# Nanobody mutations at a helix and strand of (-)-isopiperitenone reductase

This site on the plant enzyme (-)-isopiperitenone reductase poses a problem of mixed chemistry. A helix displays a leucine among charged and polar side chains, beside a largely hydrophobic strand, so a binder must cover nonpolar surface while accommodating groups that prefer water. All structures and binding effects described here are computed predictions, not experimental measurements.

Target sequence: MGSDGKHAAAERYAVVTGANKGIGLETVRQLASQGITVVLTARNEKRGLEATSKLQESGLSNVVFHQLDVLDTASVQDLAKFVQEKFGRLDILVREFNVTAKGVQSSKLRIHEEKHFGFFTMKMIKA

Starting nanobody (VHH) sequence: DVQLVESGGGSVQAGGSLRLSCAASGRISSFYLMAWFRQAPGKEREFVVAIAVKYGVTSYADSVKGRFTISVDNAKDTVYLQMNSLKPEDTAVYYCAADKRRYNFGGNYDYWGLGTQVTVSS

Co-folded model of the target and the binder:
């Protein structure tokens, strides 16, 4: 009984788009610090790998990288397949989007919780 | 069918250096990752370092940062591990690993060598 109680904890999985820098990267750090397994995604493969390595070397071993171009249907499908094959579920999707107001461009995040991800991953990422 | 062959292991005094080599039977450019793992007697195998072969991006375990350096020689299809400032705690069998599927530095790898022994004496 004692040895198996630690294995019953629910594992949570997140995908963060545009996450190699800025608010997306900080979001990955915060989620991973809470024990959530986070897929850091970026369009630029090298920069995404560099960001992932920095987080892992800082002690966040629960961050992995996957390339993602949100405008490319095949890229989104590859990510969805990866999440399905590796984790079997997705609990959190964080999408970065830009808002321009009064000539000032800013980045915002939209967070989607687990009840919506299992059935809408591809559509949510492309939206 | 890819084979990985490690070499360069041996015995050394604490503070010394060794360079391990991992020769691949195929093109290392076909891999996403190549890595070194190690296993001390009675312990689980642990991650040491990996390199994303295409980009040269590395990720080191905290216990070896600053002391170990991974490098690749694409022309020879060989990966190296330069180990400096060796400590008795570095004593282990060192395994070369390679992965063709995804970039997951500390994850599971598709291909494994048979290992080379490194022994560091006080």
């Amino acid at each position: 009984m004692g040895s198996d109680g630690k294995h019953a904890a629910a594992e949570r999985y997140a995908v963060v788009t545009g996450a190699n820098k800025g608010i997306g990267l900080e979001t990955v750090r915060q989620l991973a610090s809470q024990g959530i397994t986070v897929v850091l995604t970026a369009r630029n493969e090298k920069r995404g790998l560099e960001a992932t390595s920095k987080l892992q070397e800082s002690g966040l071993s629960n961050v992995v990288f996957h390339q993602l171009d949100v405008l490319d249907t095949a890229s989104v499908q590859d990510l969805a397949k990866f999440v399905q094959e590796k984790f079997g579920r997705l609990d959190i999707l964080v999408r970065e989007f830009n808002v321009t107001a009064k000539g000032v461009q800013s980045s915002k995040l939209r967070i989607h919780e687990e009840k919506h991800f299992g059935f809408f991953t591809m559509k949510m990422i492309k939206a | 069918d890819v084979q990985l062959v490690e070499s360069g292991g041996g015995s050394v005094q604490a503070g010394g250096s060794l360079r391990l080599s991992c020769a691949a039977s195929g093109r290392i450019s076909s891999f996403y990752l190549m890595a070194w793992f190690r296993q001390a007697p009675g312990k689980e195998r642990e991650f040491v370092v990996a390199i994303a072969v295409k980009y040269g991006v590395t990720s080191y375990a905290d216990s070896v940062k600053g002391r170990f350096t991974i490098s690749v020689d694409n022309a020879k299809d060989t990966v190296y591990l330069q180990m400096n400032s060796l400590k008795p705690e570095d004593t282990a069998v060192y395994y070369c690993a390679a992965d063709k599927r995804r970039y997951n530095f500390g994850g599971n790898y598709d291909y494994w060598g048979l290992g080379t022994q490194v022994t560091v004496s006080s």

Residues are numbered sequentially along each chain, not by an antibody scheme. The binder's CDR2 lies along the target helix from Glu45 to Glu57, while CDR3 reaches that helix, the strand and target Phe82. The starting design is the first running best.

1. The binder receives threonine in place of Tyr55 in CDR2 and isoleucine in place of Arg102 in CDR3. Tyr55 hydrogen-bonds to target Glu45 and lies against Glu45, Lys46 and Leu49, while Arg102 rests on target Phe82. The modelled interface deteriorates sharply. No reliable pose emerges, and the effects of the two mutations cannot be separated.

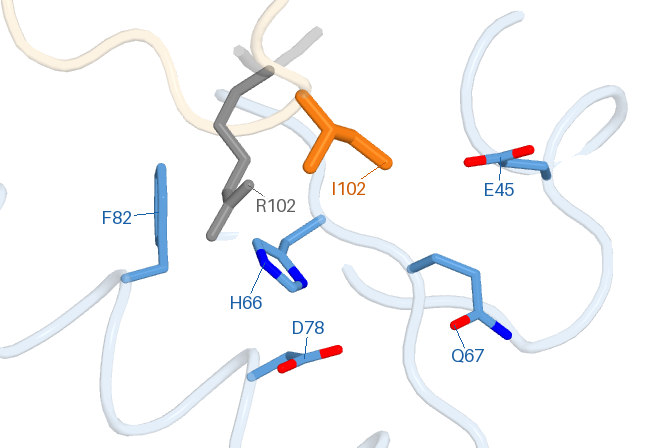
Isoleucine (orange) in place of binder Arg102 (gray), overlaid on the earlier pose, with target Glu45, His66, Gln67, Asp78 and Phe82 (blue). Each close-up shows one of several predicted models, with close polar atoms joined by dashes; only those that persist from model to model count as bonds in the text.

2. Glutamate in place of Ser59 changes a CDR2 residue that only grazes target Ser53, Gln56 and Glu57. The mutation is predicted to impair binding severely. The binder cannot be placed with confidence, perhaps because a longer, negative side chain is unwelcome beside Glu57.

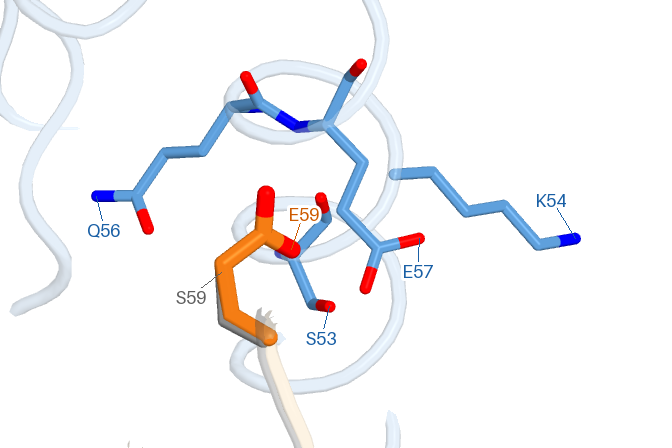
Glutamate in place of binder Ser59, overlaid on the earlier pose, with target Ser53, Lys54, Gln56 and Glu57.

3. This trial puts asparagine in place of Arg102, the binder residue leaning on target Phe82. The change is expected to reduce affinity. Asparagine still touches Phe82, so the contacts do not explain the decline.

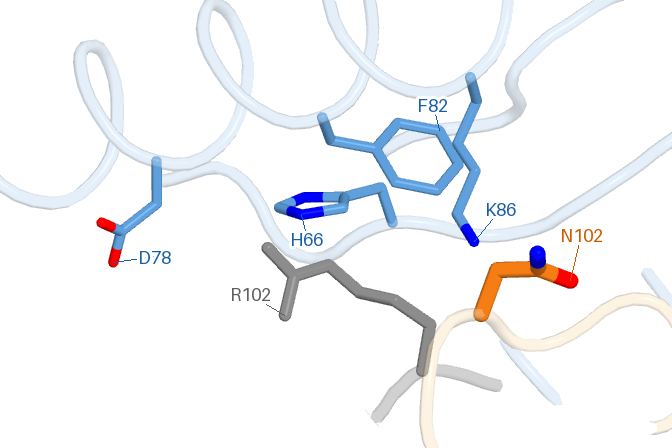
Asparagine in place of binder Arg102, with target His66, Asp78, Phe82 and Lys86.

4. CDR3 takes phenylalanine in place of Arg102 and leucine in place of Asn104, residues that contact target Phe82 and Val64, respectively. Together they are expected to hurt considerably. No dependable pose results, suggesting that hydrophobic neighbours do not guarantee a fit for hydrophobic replacements, though either mutation could be responsible.

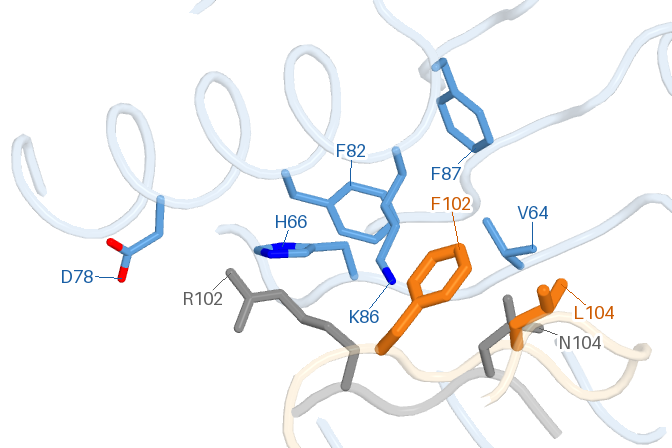
Phenylalanine and leucine in place of binder Arg102 and Asn104, with target Val64, His66, Asp78, Phe82, Lys86 and Phe87.

5. Isoleucine in place of Phe105 removes a CDR3 ring that covers target Leu49, Ser53 and Gln56. The modelled interface deteriorates greatly. The pose becomes uncertain, possibly because a branched side chain cannot reproduce the ring's broad contact with the helix.

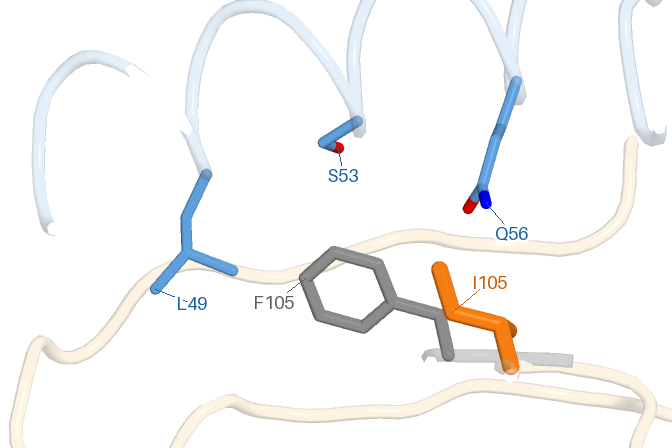
Isoleucine in place of binder Phe105, overlaid on the earlier pose, with target Leu49, Ser53 and Gln56.

6. The binder next carries leucine in place of Phe105, the same ring over target Leu49, Ser53 and Gln56. This is expected to reduce affinity substantially. Again no trustworthy pose is found, which suggests that hydrophobicity alone is insufficient here.

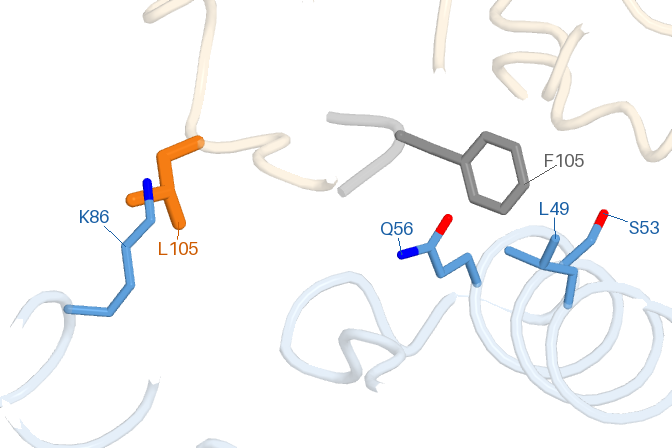
Leucine in place of binder Phe105, overlaid on the earlier pose, with target Leu49, Ser53, Gln56 and Lys86.

7. Threonine in place of Asp99 alters a CDR3 residue with no persistent target contact. The modelled interface improves, and this variant becomes the running best. Thr99 also lacks a stable contact, but binder Ala52, Ser59 and Arg102 now meet target Leu49, Ser53 and His66, respectively. Binder Tyr103 and Phe105 leave Leu49, and Tyr103 also leaves target Phe65. The benefit is probably indirect, with removal of a charge letting the loop settle differently.

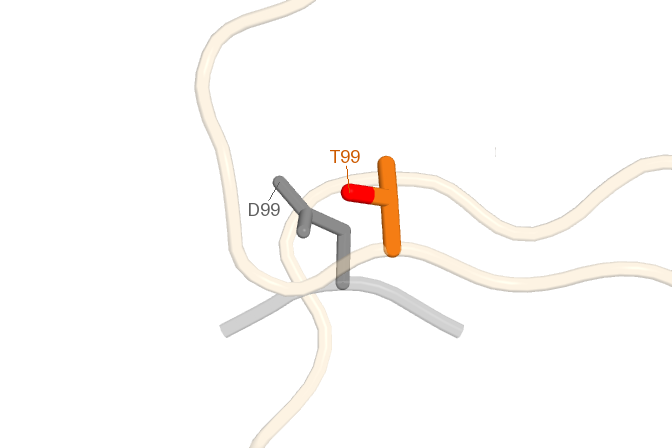
Threonine in place of binder Asp99, with no target residue near enough to draw.

8. The binder receives histidine in place of Tyr55 and proline in place of Gly106 in CDR3. Tyr55 engages target Glu45, Lys46 and Leu49, and the Gly106 backbone hydrogen-bonds to target Gln56. The pair is predicted to impair binding markedly. His55 keeps the Glu45 hydrogen bond but misses Leu49, and Pro106 only brushes Gln56. Binder Ala52 and Phe105 also lose target Leu49 and Thr52, respectively. Poorer coverage of Leu49, proline's backbone constraint or both may account for this.

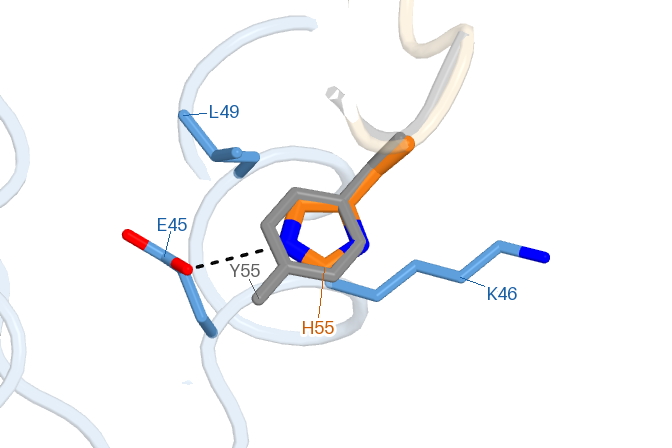
Histidine in place of binder Tyr55, with target Glu45, Lys46 and Leu49.

9. Glutamine in place of Asn104 lengthens a binder side chain that now hydrogen-bonds to the backbone of target Ser61. Predicted binding is essentially unchanged, and the mutation is not kept. Gln104 hydrogen-bonds to target Ser3 and touches Val64, while binder Gly106 loses its bond to target Gln56. These gains and losses may cancel.

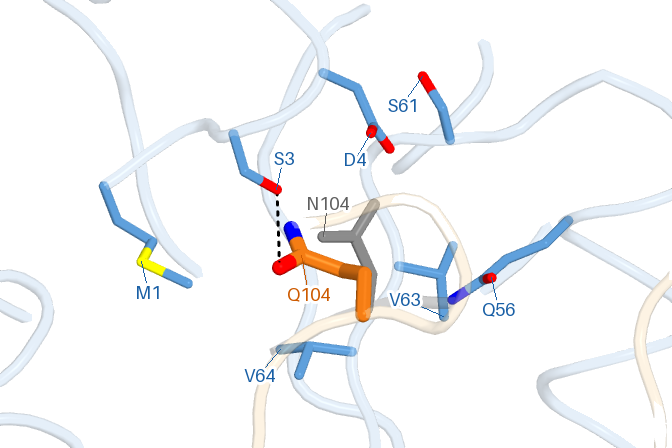
Glutamine in place of binder Asn104, with target Met1, Ser3, Asp4, Gln56, Ser61, Val63 and Val64.

10. This trial puts threonine in place of Phe105, which in the running best lies against target Thr52, Ser53 and Gln56 and makes a backbone hydrogen bond to Gln56. The mutation is expected to hurt badly. The binder's placement becomes unreliable, as with isoleucine and leucine, consistent with a need for the aromatic ring.

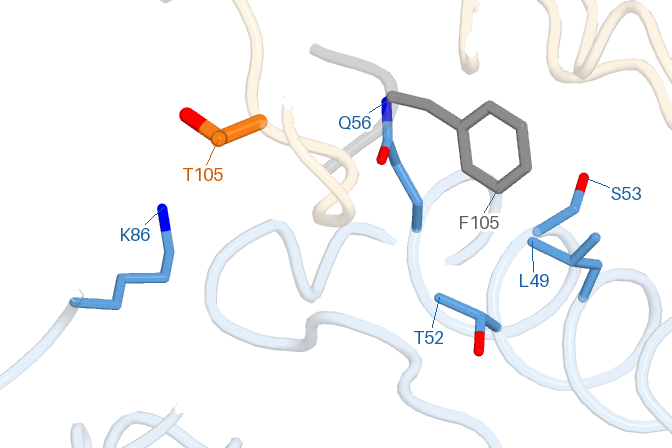
Threonine in place of binder Phe105, overlaid on the earlier pose, with target Leu49, Thr52, Ser53, Gln56 and Lys86.

11. CDR2 takes arginine in place of Tyr55 and aspartate in place of Ser59. The tyrosine spans target Glu45, Lys46 and Leu49, and the serine sits against target Ser53. The modelled interface deteriorates steeply. No credible pose remains. An acid at position 59 echoes trial 2, but losing the ring could matter as much.

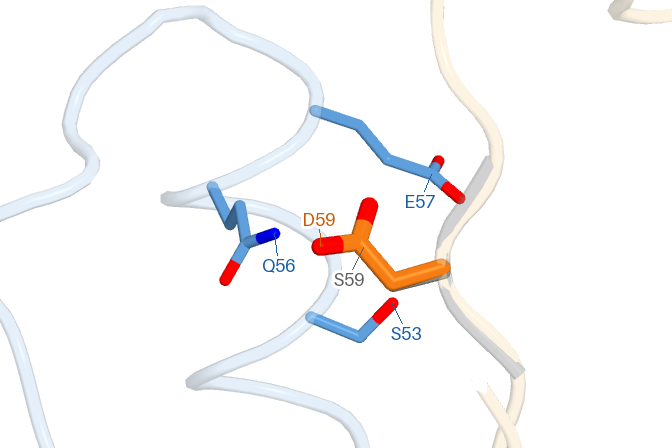
Aspartate in place of binder Ser59, overlaid on the earlier pose, with target Ser53, Gln56 and Glu57.

12. Phenylalanine in place of Tyr55 removes only the binder hydroxyl that bonds to target Glu45. Expected affinity stays about level, and the running best keeps tyrosine. Phe55 still covers target Glu45, Lys46 and Leu49, and binder Tyr103 gains contact with target Lys86. The ring's packing appears to matter more than the hydrogen bond.

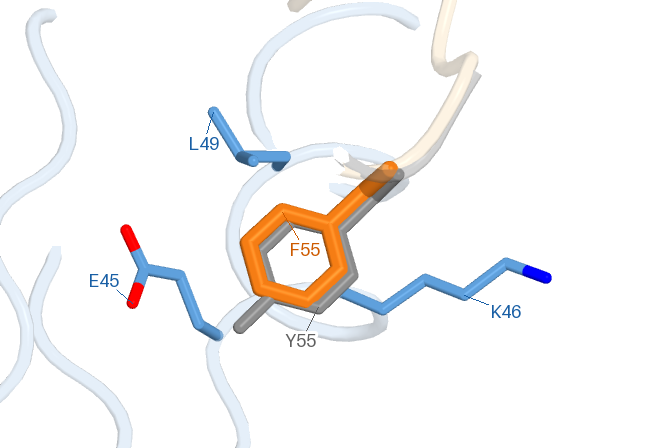
Phenylalanine in place of binder Tyr55, with target Glu45, Lys46 and Leu49.

13. The binder receives serine in place of Phe31 in CDR1 and leucine in place of Gly106. Phe31 has no lasting target contact, while Gly106 bonds through its backbone to target Gln56. The combination is predicted to improve binding, and both mutations join Thr99 in the running best. Ser31 likewise lacks a lasting contact, and Leu106 settles against target Gln56 and Ser61. The pose shifts: binder Tyr103 forms a backbone-to-backbone hydrogen bond with target Phe65 and touches Phe82, while binder Arg101 nears the similarly charged target Lys86. Binder Ala52, Arg102 and Asn104 lose their contacts with target Leu49, His66 and Ser61, respectively. New packing and strand pairing may outweigh these costs, but neither mutation can be credited alone.

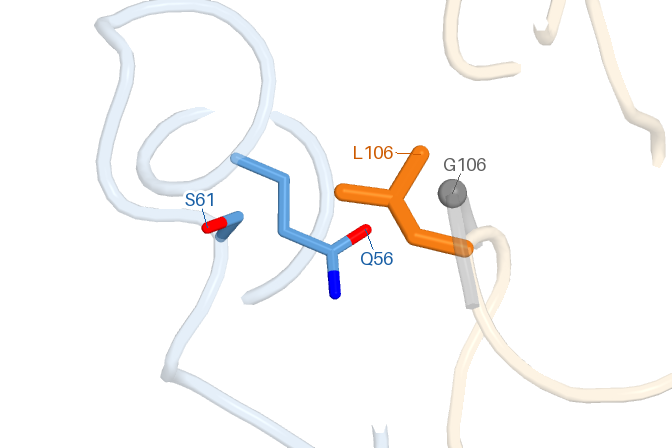
Leucine in place of binder Gly106, with target Gln56 and Ser61.

14. Arginine in place of Tyr55, now as a single mutation, replaces the binder ring over target Glu45, Lys46 and Leu49. It is expected to reduce affinity greatly. No convincing pose is obtained. Although arginine could pair with Glu45, it probably covers Leu49 poorly and may be repelled by Lys46.

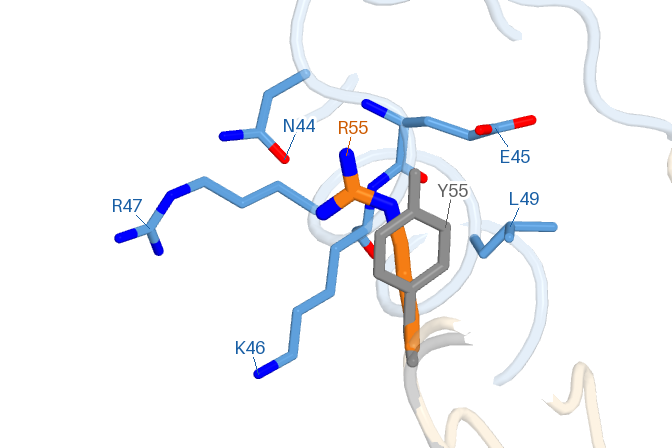
Arginine in place of binder Tyr55, overlaid on the earlier pose, with target Asn44, Glu45, Lys46, Arg47 and Leu49.

15. Histidine in place of Arg102 changes a binder residue that now forms a salt bridge with target Glu45. The modelled interface fares about the same, so arginine stays. His102 rests against Glu45 without the bridge, suggesting that a full positive charge is dispensable in this pose.

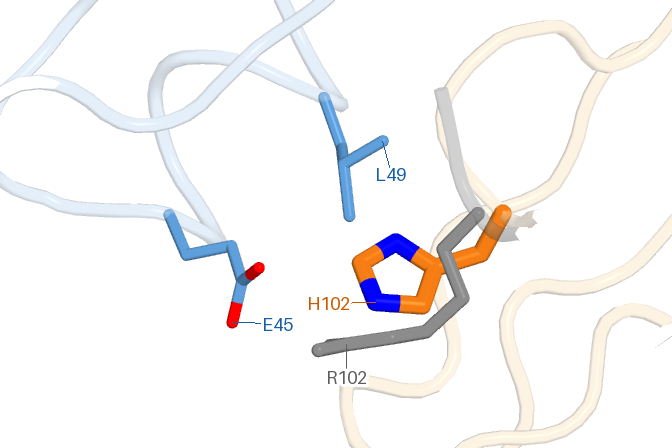
Histidine in place of binder Arg102, with target Glu45 and Leu49.

The overall best is the design from trial 13, with serine in place of Phe31, threonine in place of Asp99 and leucine in place of Gly106. Its interface is modelled with confidence, and the mutations together are expected to enhance affinity greatly over the start.

Final sequence: DVQLVESGGGSVQAGGSLRLSCAASGRISSSYLMAWFRQAPGKEREFVVAIAVKYGVTSYADSVKGRFTISVDNAKDTVYLQMNSLKPEDTAVYYCAATKRRYNFLGNYDYWGLGTQVTVSS

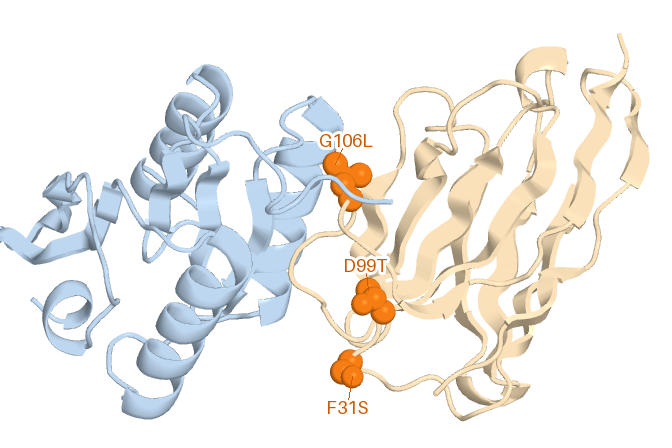
The whole final complex, with the target pale blue, the binder pale orange and the side chains that differ from the start as orange spheres.

The predictions favor aromatic rings at binder positions 55 and 105, both reaching target Leu49: tyrosine or phenylalanine at 55, and phenylalanine at 105. Along the helix, binder Val57 adds nonpolar packing, the Thr58 and Tyr60 backbones bond to target Ser53 and Glu57, and binder Lys65 forms a salt bridge with Glu57. A small, neutral serine suits position 59. In CDR3, the favored design holds the target strand through Tyr103 and Asn104, has threonine at 99 and accepts arginine or histidine at 102. Leucine at 106 is favored in combination with serine at 31.

The predictions disfavor aliphatic or small polar residues at 105, arginine at 55, glutamate at 59 and asparagine at 102. Threonine or histidine at 55, aspartate at 59, hydrophobic residues at 102 or 104 and proline at 106 also warrant caution, although they appear only in paired mutations.